# Nanobody mutations against a Nanohaloarchaea amidotransferase domain protein

The target was an Asn/Gln amidotransferase domain-containing protein from unclassified Candidatus Nanohaloarchaea, possibly just one domain of it. The site was a largely helical surface where leucines and methionines lay among polar residues. All structures here were computed, so every effect on binding is a prediction and not a measurement.

Target sequence: MDDSQIAEIAIQNQSDLSSEELAVRQANQVEGLQVNDEGEVESFNGDKKEILSQLVEKYEEMMGNVATNLIAEEMKNRDVEASELPEKLSEKI

Starting nanobody (VHH, 126 residues): QVQLVESGGGLVQAGGSLRLSCAASGNLLDFRFWGWYRQTPGSQRELVATINLYADDYAGNTNYVDSVKGRFTISGDNAKNTVYLQMSSLKPEDTAVYYCNLISAYRTGVTYYNYWGQGTQVTVSS

Co-folded model of the target and the binder:
Amino acid sequence: MDDSQIAEIAIQNQSDLSSEELAVRQANQVEGLQVNDEGEVESFNGDKKEILSQLVEKYEEMMGNVATNLIAEEMKNRDVEASELPEKLSEKI
Amino acid sequence: QVQLVESGGGLVQAGGSLRLSCAASGNLLDFRFWGWYRQTPGSQRELVATINLYADDYAGNTNYVDSVKGRFTISGDNAKNTVYLQMSSLKPEDTAVYYCNLISAYRTGVTYYNYWGQGTQVTVSS
Repeated sequence: MDDSQIAEIAIQNQSDLSSEELAVRQANQVEGLQVNDEGEVESFNGDKKEILSQLVEKYEEMMGNVATNLIAEEMKNRDVEASELPEKLSEKI
Repeated sequence: QVQLVESGGGLVQAGGSLRLSCAASGNLLDFRFWGWYRQTPGSQRELVATINLYADDYAGNTNYVDSVKGRFTISGDNAKNTVYLQMSSLKPEDTAVYYCNLISAYRTGVTYYNYWGQGTQVTVSS
């Protein structure tokens, strides 16, 4: 699964939990990540784990640990390898 | 079970103010993510404002859509299991049914509960 797809999983999970507008707004605050209004990644420029870690941190700041835990569970359900994930997610798999 | 009851809606002239309240009945989990949403006929619900709170009185982040920034203030009161939306400088465009939303969760695990209120009408006349 490529970097953009992994980011899109996290964005969709947050969209379902809160709202698409909030999930996209928070994602666009991450340096190196640009996301359209439909939650699709338009650019992913930088270190994979750093960008994914900042994305998850944004969602955790808003929704607490339940956001992080739900994202990690969805990554596990999609067979994303722990080695592809930042520590915030990989430690929960 | 938790039930949410909104109050404070009504008819107000443009430029006026209203305070919406949403009270939760029942026991809430430690983490609370409150939201106010609004809906006009024929449209999907749209976000207005959110606030997260922990039971130990830690106030977290607030978020507002751009159209209400500076005019609306969301706040919570854990002692009353209540969230408020203070609405000022109201415009006819703010006319809608306002819904309270609560996501209540433990600090650990994946268990959460999502509650919606029945809505309260806000009508802003020009």

Numbering is sequential along each chain, with no antibody scheme. The binder's CDR1 and CDR2 met target E61 to G64, its CDR3 reached target L17 and M63 to L70, and its framework touched target L22, R25 and E61. Mutations always refer to the binder. Each variant was made from and compared with the template, the best design up to that point.

## R107P, T108D, V110R

In CDR3, the R107 backbone hydrogen-bonded to target N65, T108 grazed target N69, and V110 rested against target N69 and L70. Predicted affinity after these mutations was reduced, and the template stayed.

P107 had no steady contact, D108 still grazed N69, and R110 only brushed target E73. Binder I103 and A105 also stopped packing against target M63 and V66. Losing so much with little in return probably explained the drop.

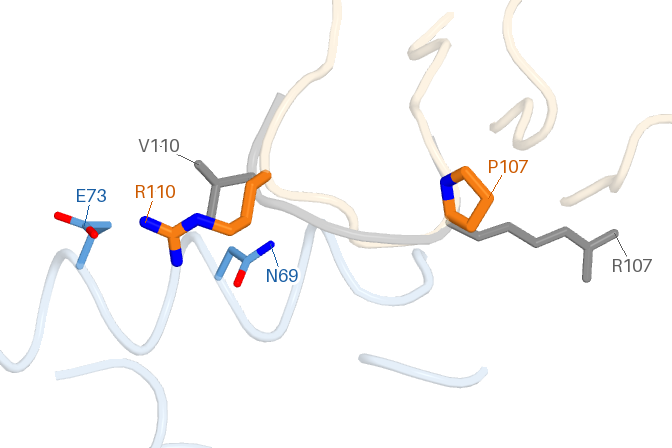
V110R and R107P near target N69 and E73, with the old binder laid onto the new pose (old side chains gray, new orange, target blue). Here and below, any dashes link polar atoms that lie close in one sampled model; some don't hold up in repeat predictions, and the text doesn't count them.

## F33M, R107M, G109K

F33 in CDR1 lay against target M62 and M63, while the R107 and G109 backbones bonded to target N65 and N69. These mutations yielded a far looser binder in the prediction.

The variant could not be placed reliably. Flexible methionine may have been a poor substitute for a flat ring, or lysine may have crowded the loop.

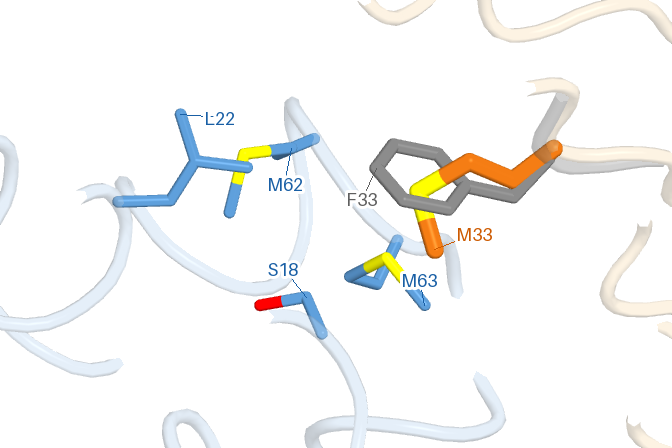
F33M overlaid on the template's pose, with target S18, L22, M62 and M63.

## N52R, T111F, Y112L

N52 in CDR2 bonded to the backbone of target E61 and M62 and leaned on M62. T111 grazed target V66, and Y112 covered target L17, V66 and L70. This variant was predicted to bind more weakly than the template.

R52 kept the E61 bond but traded M62 for target M63 and G64. F111 found no steady partner, and L112 reached only L17. Binder F31 shifted from G64 to V66, and I103 and A105 lost their packing. The smaller leucine plausibly covered too little hydrophobic surface.

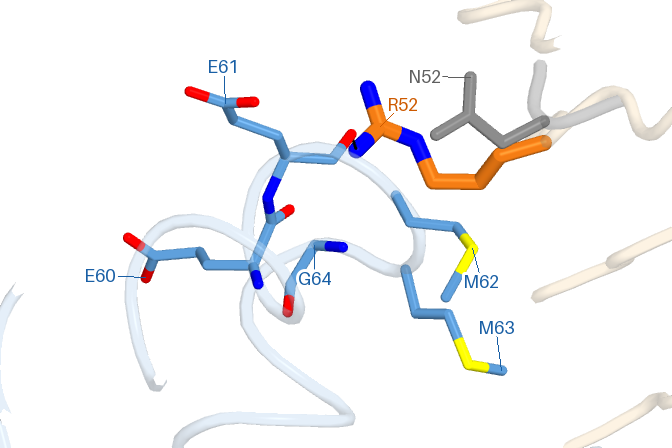
N52R beside target E60 through G64.

## F33Y, N52H, Y112F

F33 and N52 shared target M62, and Y112 spanned target L17, V66 and L70. Swapping in these residues left a much weaker predicted binder.

No dependable pose emerged, although both aromatic swaps were conservative. A hydroxyl at 33 and a ring at 52 may have crowded the surface around M62.

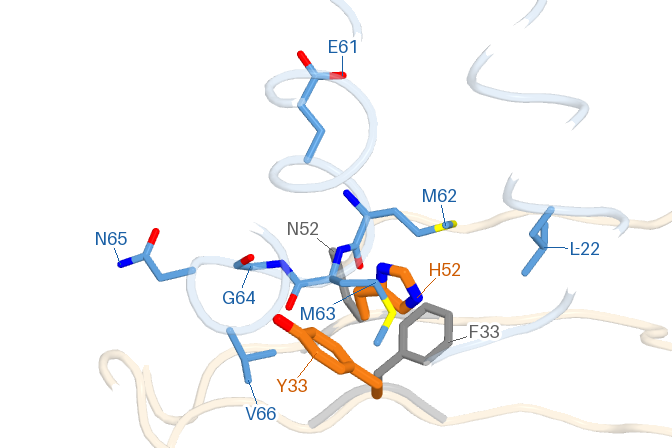
N52H and F33Y overlaid on the template's pose, with target L22 and E61 through V66.

## F31V, F33Y, T50I

F31 in CDR1 rested on target M63 and G64, F33 on M62 and M63, and T50 skimmed target L22. With these mutations, the model showed far looser binding.

The binding mode was uncertain. Altering both phenylalanines may have spoiled their fit around M63.

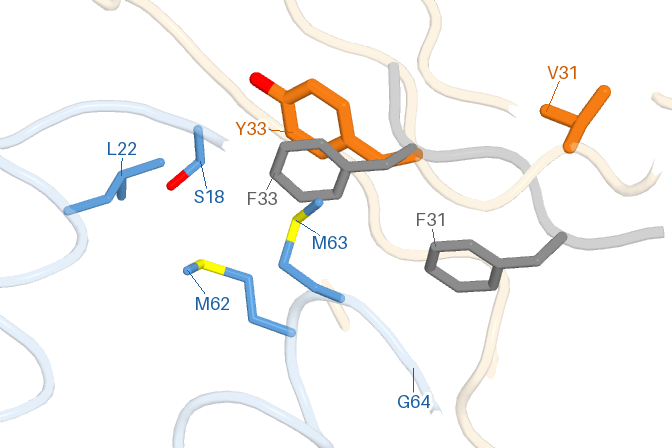
F33Y and F31V overlaid on the template's pose, with target S18, L22 and M62 through G64.

## N52T, T108D, V110P

N52 bonded to the backbone of target E61 and M62, T108 grazed target N69, and V110 contacted N69 and L70. Predicted affinity improved, and this variant became the template.

T52 kept the M62 bond and packing, which suited a compact side chain bearing both a hydroxyl and a methyl. D108 brushed target N65, and P110 brushed N69. Binder F31, L47 and V65 gained contacts with target V66, S19 and E21, respectively. Meanwhile I103, A105 and Y112 lost their packing with target M63, V66 and L17. The binder may have settled into a better seat, but no single mutation could be credited.

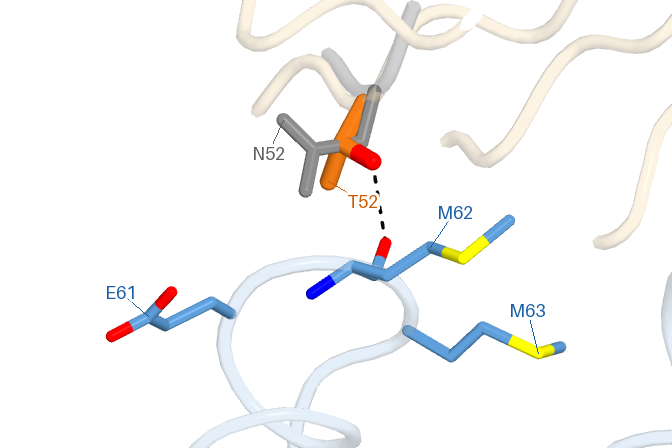
N52T beside target E61, M62 and M63.

## L53S, R107P, P110R

L53 had no steady target contact, the R107 backbone bonded to target N65, and P110 brushed target N69. These mutations yielded a tighter predicted binder, which became the template and carried T52 and D108 forward.

S53 remained out of contact, P107 kept the N65 bond, and the D108 backbone gained a bond to N69. Proline may have stiffened the loop in a useful shape. R110 lay near the like charge of target K92, so its contacts explained no gain.

P107, D108 and R110 had together been unfavorable in the first variant, which differed from this one only in lacking T52 and S53. Their effect apparently depended on CDR2.

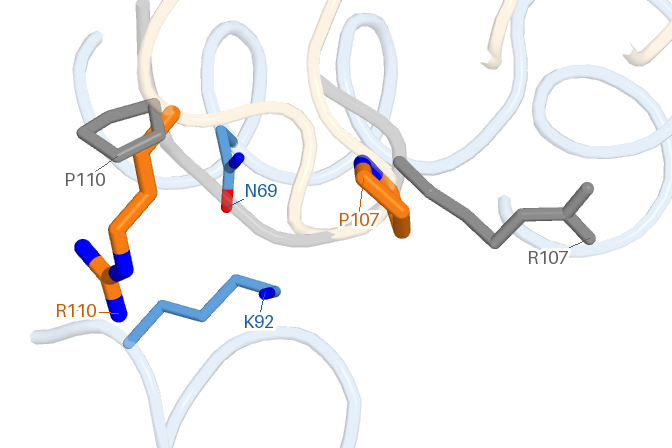
R107P and P110R near target N69 and K92.

## F31P, G109F, Y112N

F31 touched target M63, G64 and V66, the G109 backbone bonded to target N69, and Y112 lay across V66 and L70. The variant was predicted to bind much more weakly than the template.

Its position was unresolved. Removing two rings from hydrophobic contacts was a likely cost, as was adding bulk in place of glycine.

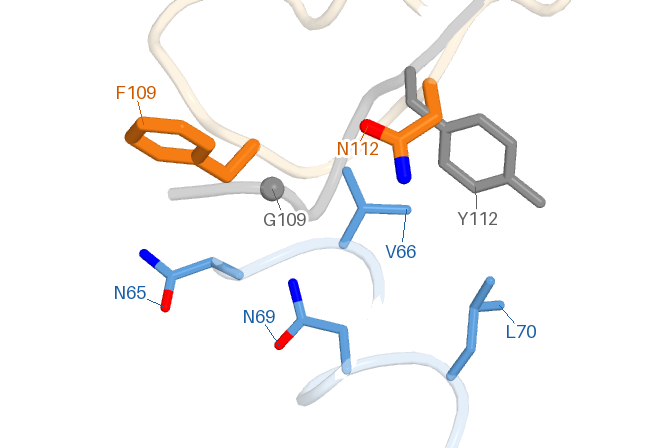
Y112N and G109F overlaid on the template's pose, with target N65, V66, N69 and L70.

## F33V, A105V, G109I

F33 covered target M62 and M63, A105 skimmed target V66, and G109 bonded to target N69. Swapping in these branched residues left a far weaker binder in the model.

No convincing complex formed. Valine may have been too short at 33, and isoleucine disfavors many backbone angles open to glycine.

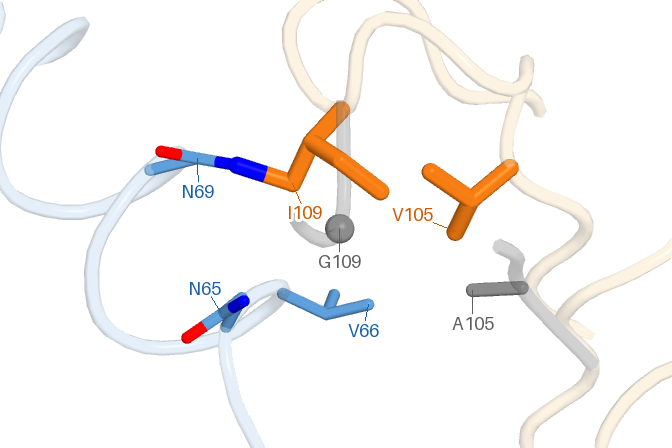
G109I and A105V near target N65, V66 and N69.

## F33L, T50S, D108L

F33 sat against target M62 and M63, T50 lightly touched M62, and the D108 backbone bonded to target N69. On introducing these mutations, we saw much looser predicted binding.

The placement was unreliable. Leucine kept position 33 hydrophobic, which hinted that ring shape mattered too, since methionine sulfur interacts well with aromatic rings.

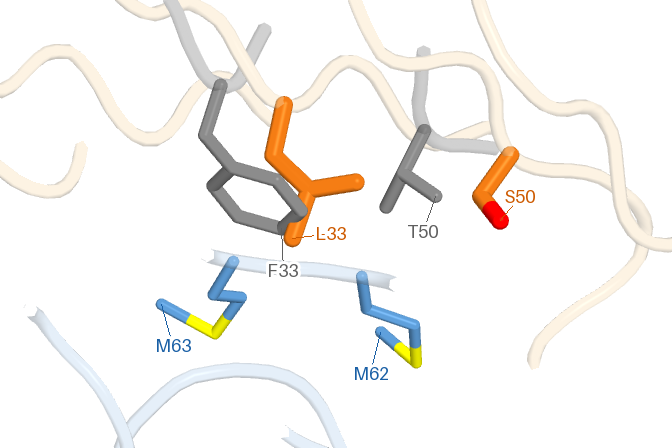
F33L and T50S beside target M62 and M63.

## F33I, A105F, D108K

F33 contacted target M62 and M63, A105 grazed target V66, and D108 bonded to target N69. Computed affinity was sharply reduced.

The model settled on no clear pose. A ring added at 105 apparently could not make up for the one removed at 33, though the charge reversal at 108 could also have contributed.

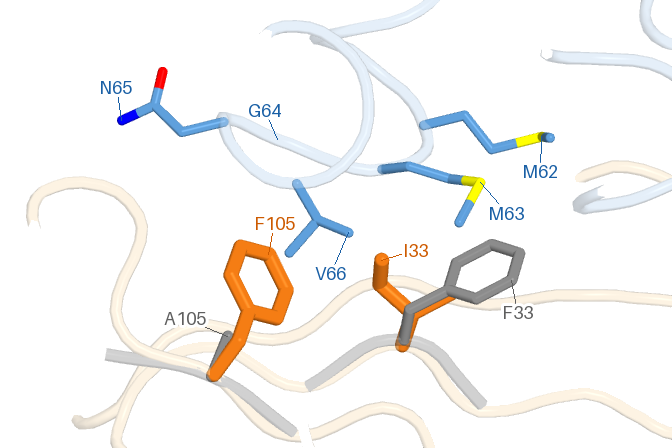
F33I and A105F overlaid on the template's pose, with target M62 through V66.

## F33R, D108G, R110P

F33 lay on target M62 and M63, D108 bonded to target N69, and R110 sat near target K92. These mutations yielded a far looser predicted binder.

The nanobody took a different pose. R33 hydrogen-bonded to target N13, G108 made a backbone-to-backbone bond with target N77, and P110 grazed target R78. Charged arginine probably suited the methionine pair poorly.

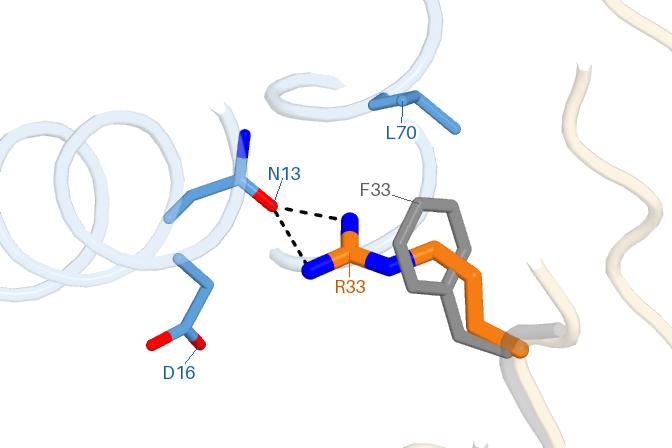
F33R with target N13, D16 and L70, the old binder laid onto the new pose.

## F31W, I103A, P107M

F31 met target M63, G64 and V66, I103 skimmed M63, and the P107 backbone bonded to target N65. This variant was expected to bind much more weakly than the template.

It could not be docked with confidence. Tryptophan may have been too large at 31, while the other mutations removed hydrophobic bulk and loop rigidity.

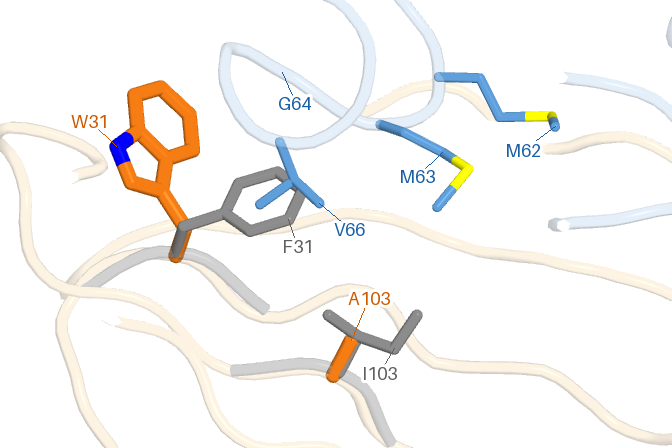
F31W and I103A overlaid on the template's pose, with target M62, M63, G64 and V66.

## A105S, G109D, Y112G

A105 brushed target V66, G109 bonded to target N69, and Y112 covered V66 and L70. Swapping in these residues left a far weaker predicted binder.

No trustworthy pose remained. Glycine at 112 offered no side chain for V66 and L70, and aspartate at 109 may have strained the loop.

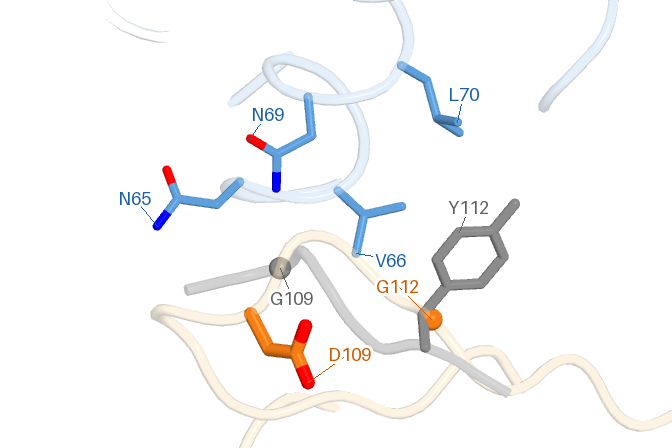
G109D and Y112G overlaid on the template's pose, with target N65, V66, N69 and L70.

## F33D, D108R, G109R

F33 rested against target M62 and M63, and the D108 and G109 backbones both bonded to target N69. With these mutations, modeled binding was much looser.

The pose was undetermined. Burying a carboxylate against methionines would be costly, and adjacent arginines may have distorted CDR3.

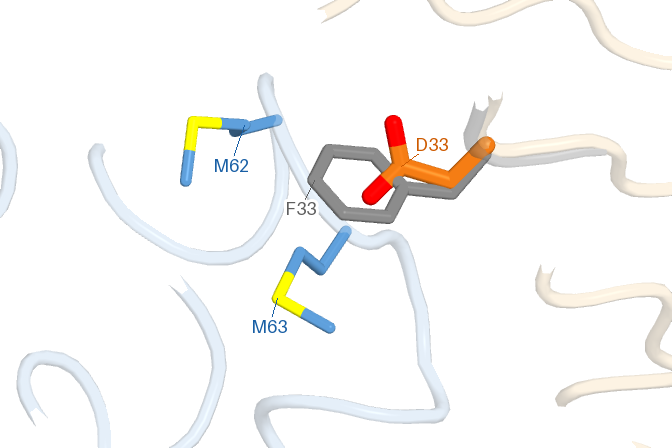
F33D overlaid on the template's pose, with target M62 and M63.

## I103E, D108Y, Y112V

I103 grazed target M63, D108 bonded to target N69, and Y112 spanned target V66 and L70. Predicted affinity fell steeply.

No clear arrangement emerged. Glutamate brought charge toward a hydrophobic patch, and valine probably lacked tyrosine's reach.

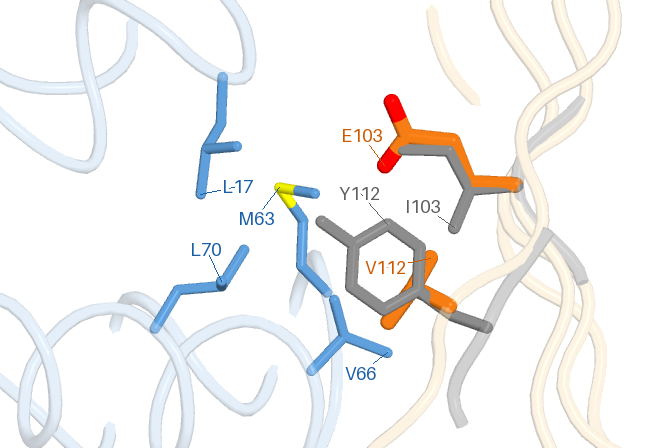
Y112V and I103E overlaid on the template's pose, with target L17, M63, V66 and L70.

## D108L, G109S, Y112Q

The D108 and G109 backbones held target N69, and Y112 lay over target V66 and L70. These mutations yielded a much looser binder in the prediction.

The complex was poorly defined. Polar glutamine was probably a poor partner for V66 and L70, and even serine may have restricted the backbone at 109.

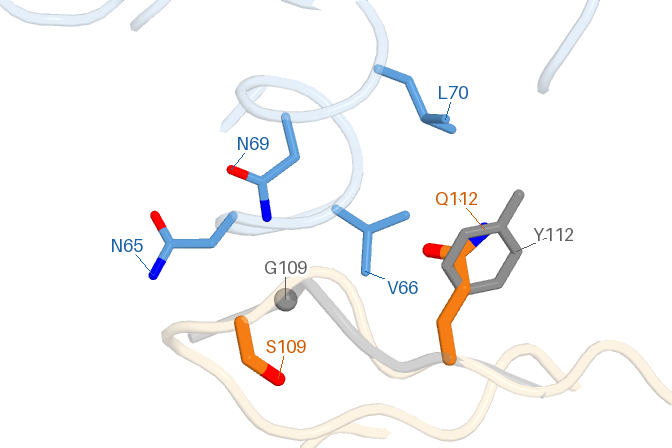
Y112Q and G109S overlaid on the template's pose, with target N65, V66, N69 and L70.

## The best design and what the target favored

The best design carried N52T, L53S, R107P, T108D and V110R. It was predicted to bind better than the start, with moderate confidence in its interface.

Final sequence: QVQLVESGGGLVQAGGSLRLSCAASGNLLDFRFWGWYRQTPGSQRELVATITSYADDYAGNTNYVDSVKGRFTISGDNAKNTVYLQMSSLKPEDTAVYYCNLISAYPDGRTYYNYWGQGTQVTVSS

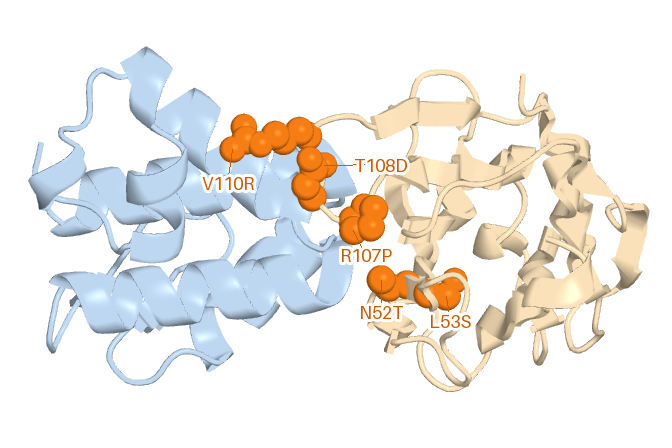
The whole final complex, with the target pale blue, the binder pale orange and side chains that differ from the start as orange spheres.

The predictions favored aromatic cover for the target's hydrophobic patch: binder F33 on M62 and M63, F31 on M63, G64 and V66, and Y112 on V66 and L70. At 52 they favored compact threonine, bonded to the target M62 backbone, alongside S53. In CDR3, P107, D108 and G109 held target N65 and N69 through backbone bonds, suggesting that loop shape mattered there.

The framework also contributed. Binder L47 and N63 contacted target L22, V65 touched target E21, and Y64 and D66 engaged target R25 through a backbone bond and a salt bridge, respectively. Like charges remained between binder D66, K69 and R110 and target E21, R25 and K92, respectively.

Mutations always came in threes, so individual roles remain inferences. Still, every variant that replaced F31, F33, G109 or Y112 was predicted to bind worse, even with similar residues. The predictions favored keeping those four, and avoiding bulk at 52 and charge against the target's methionines.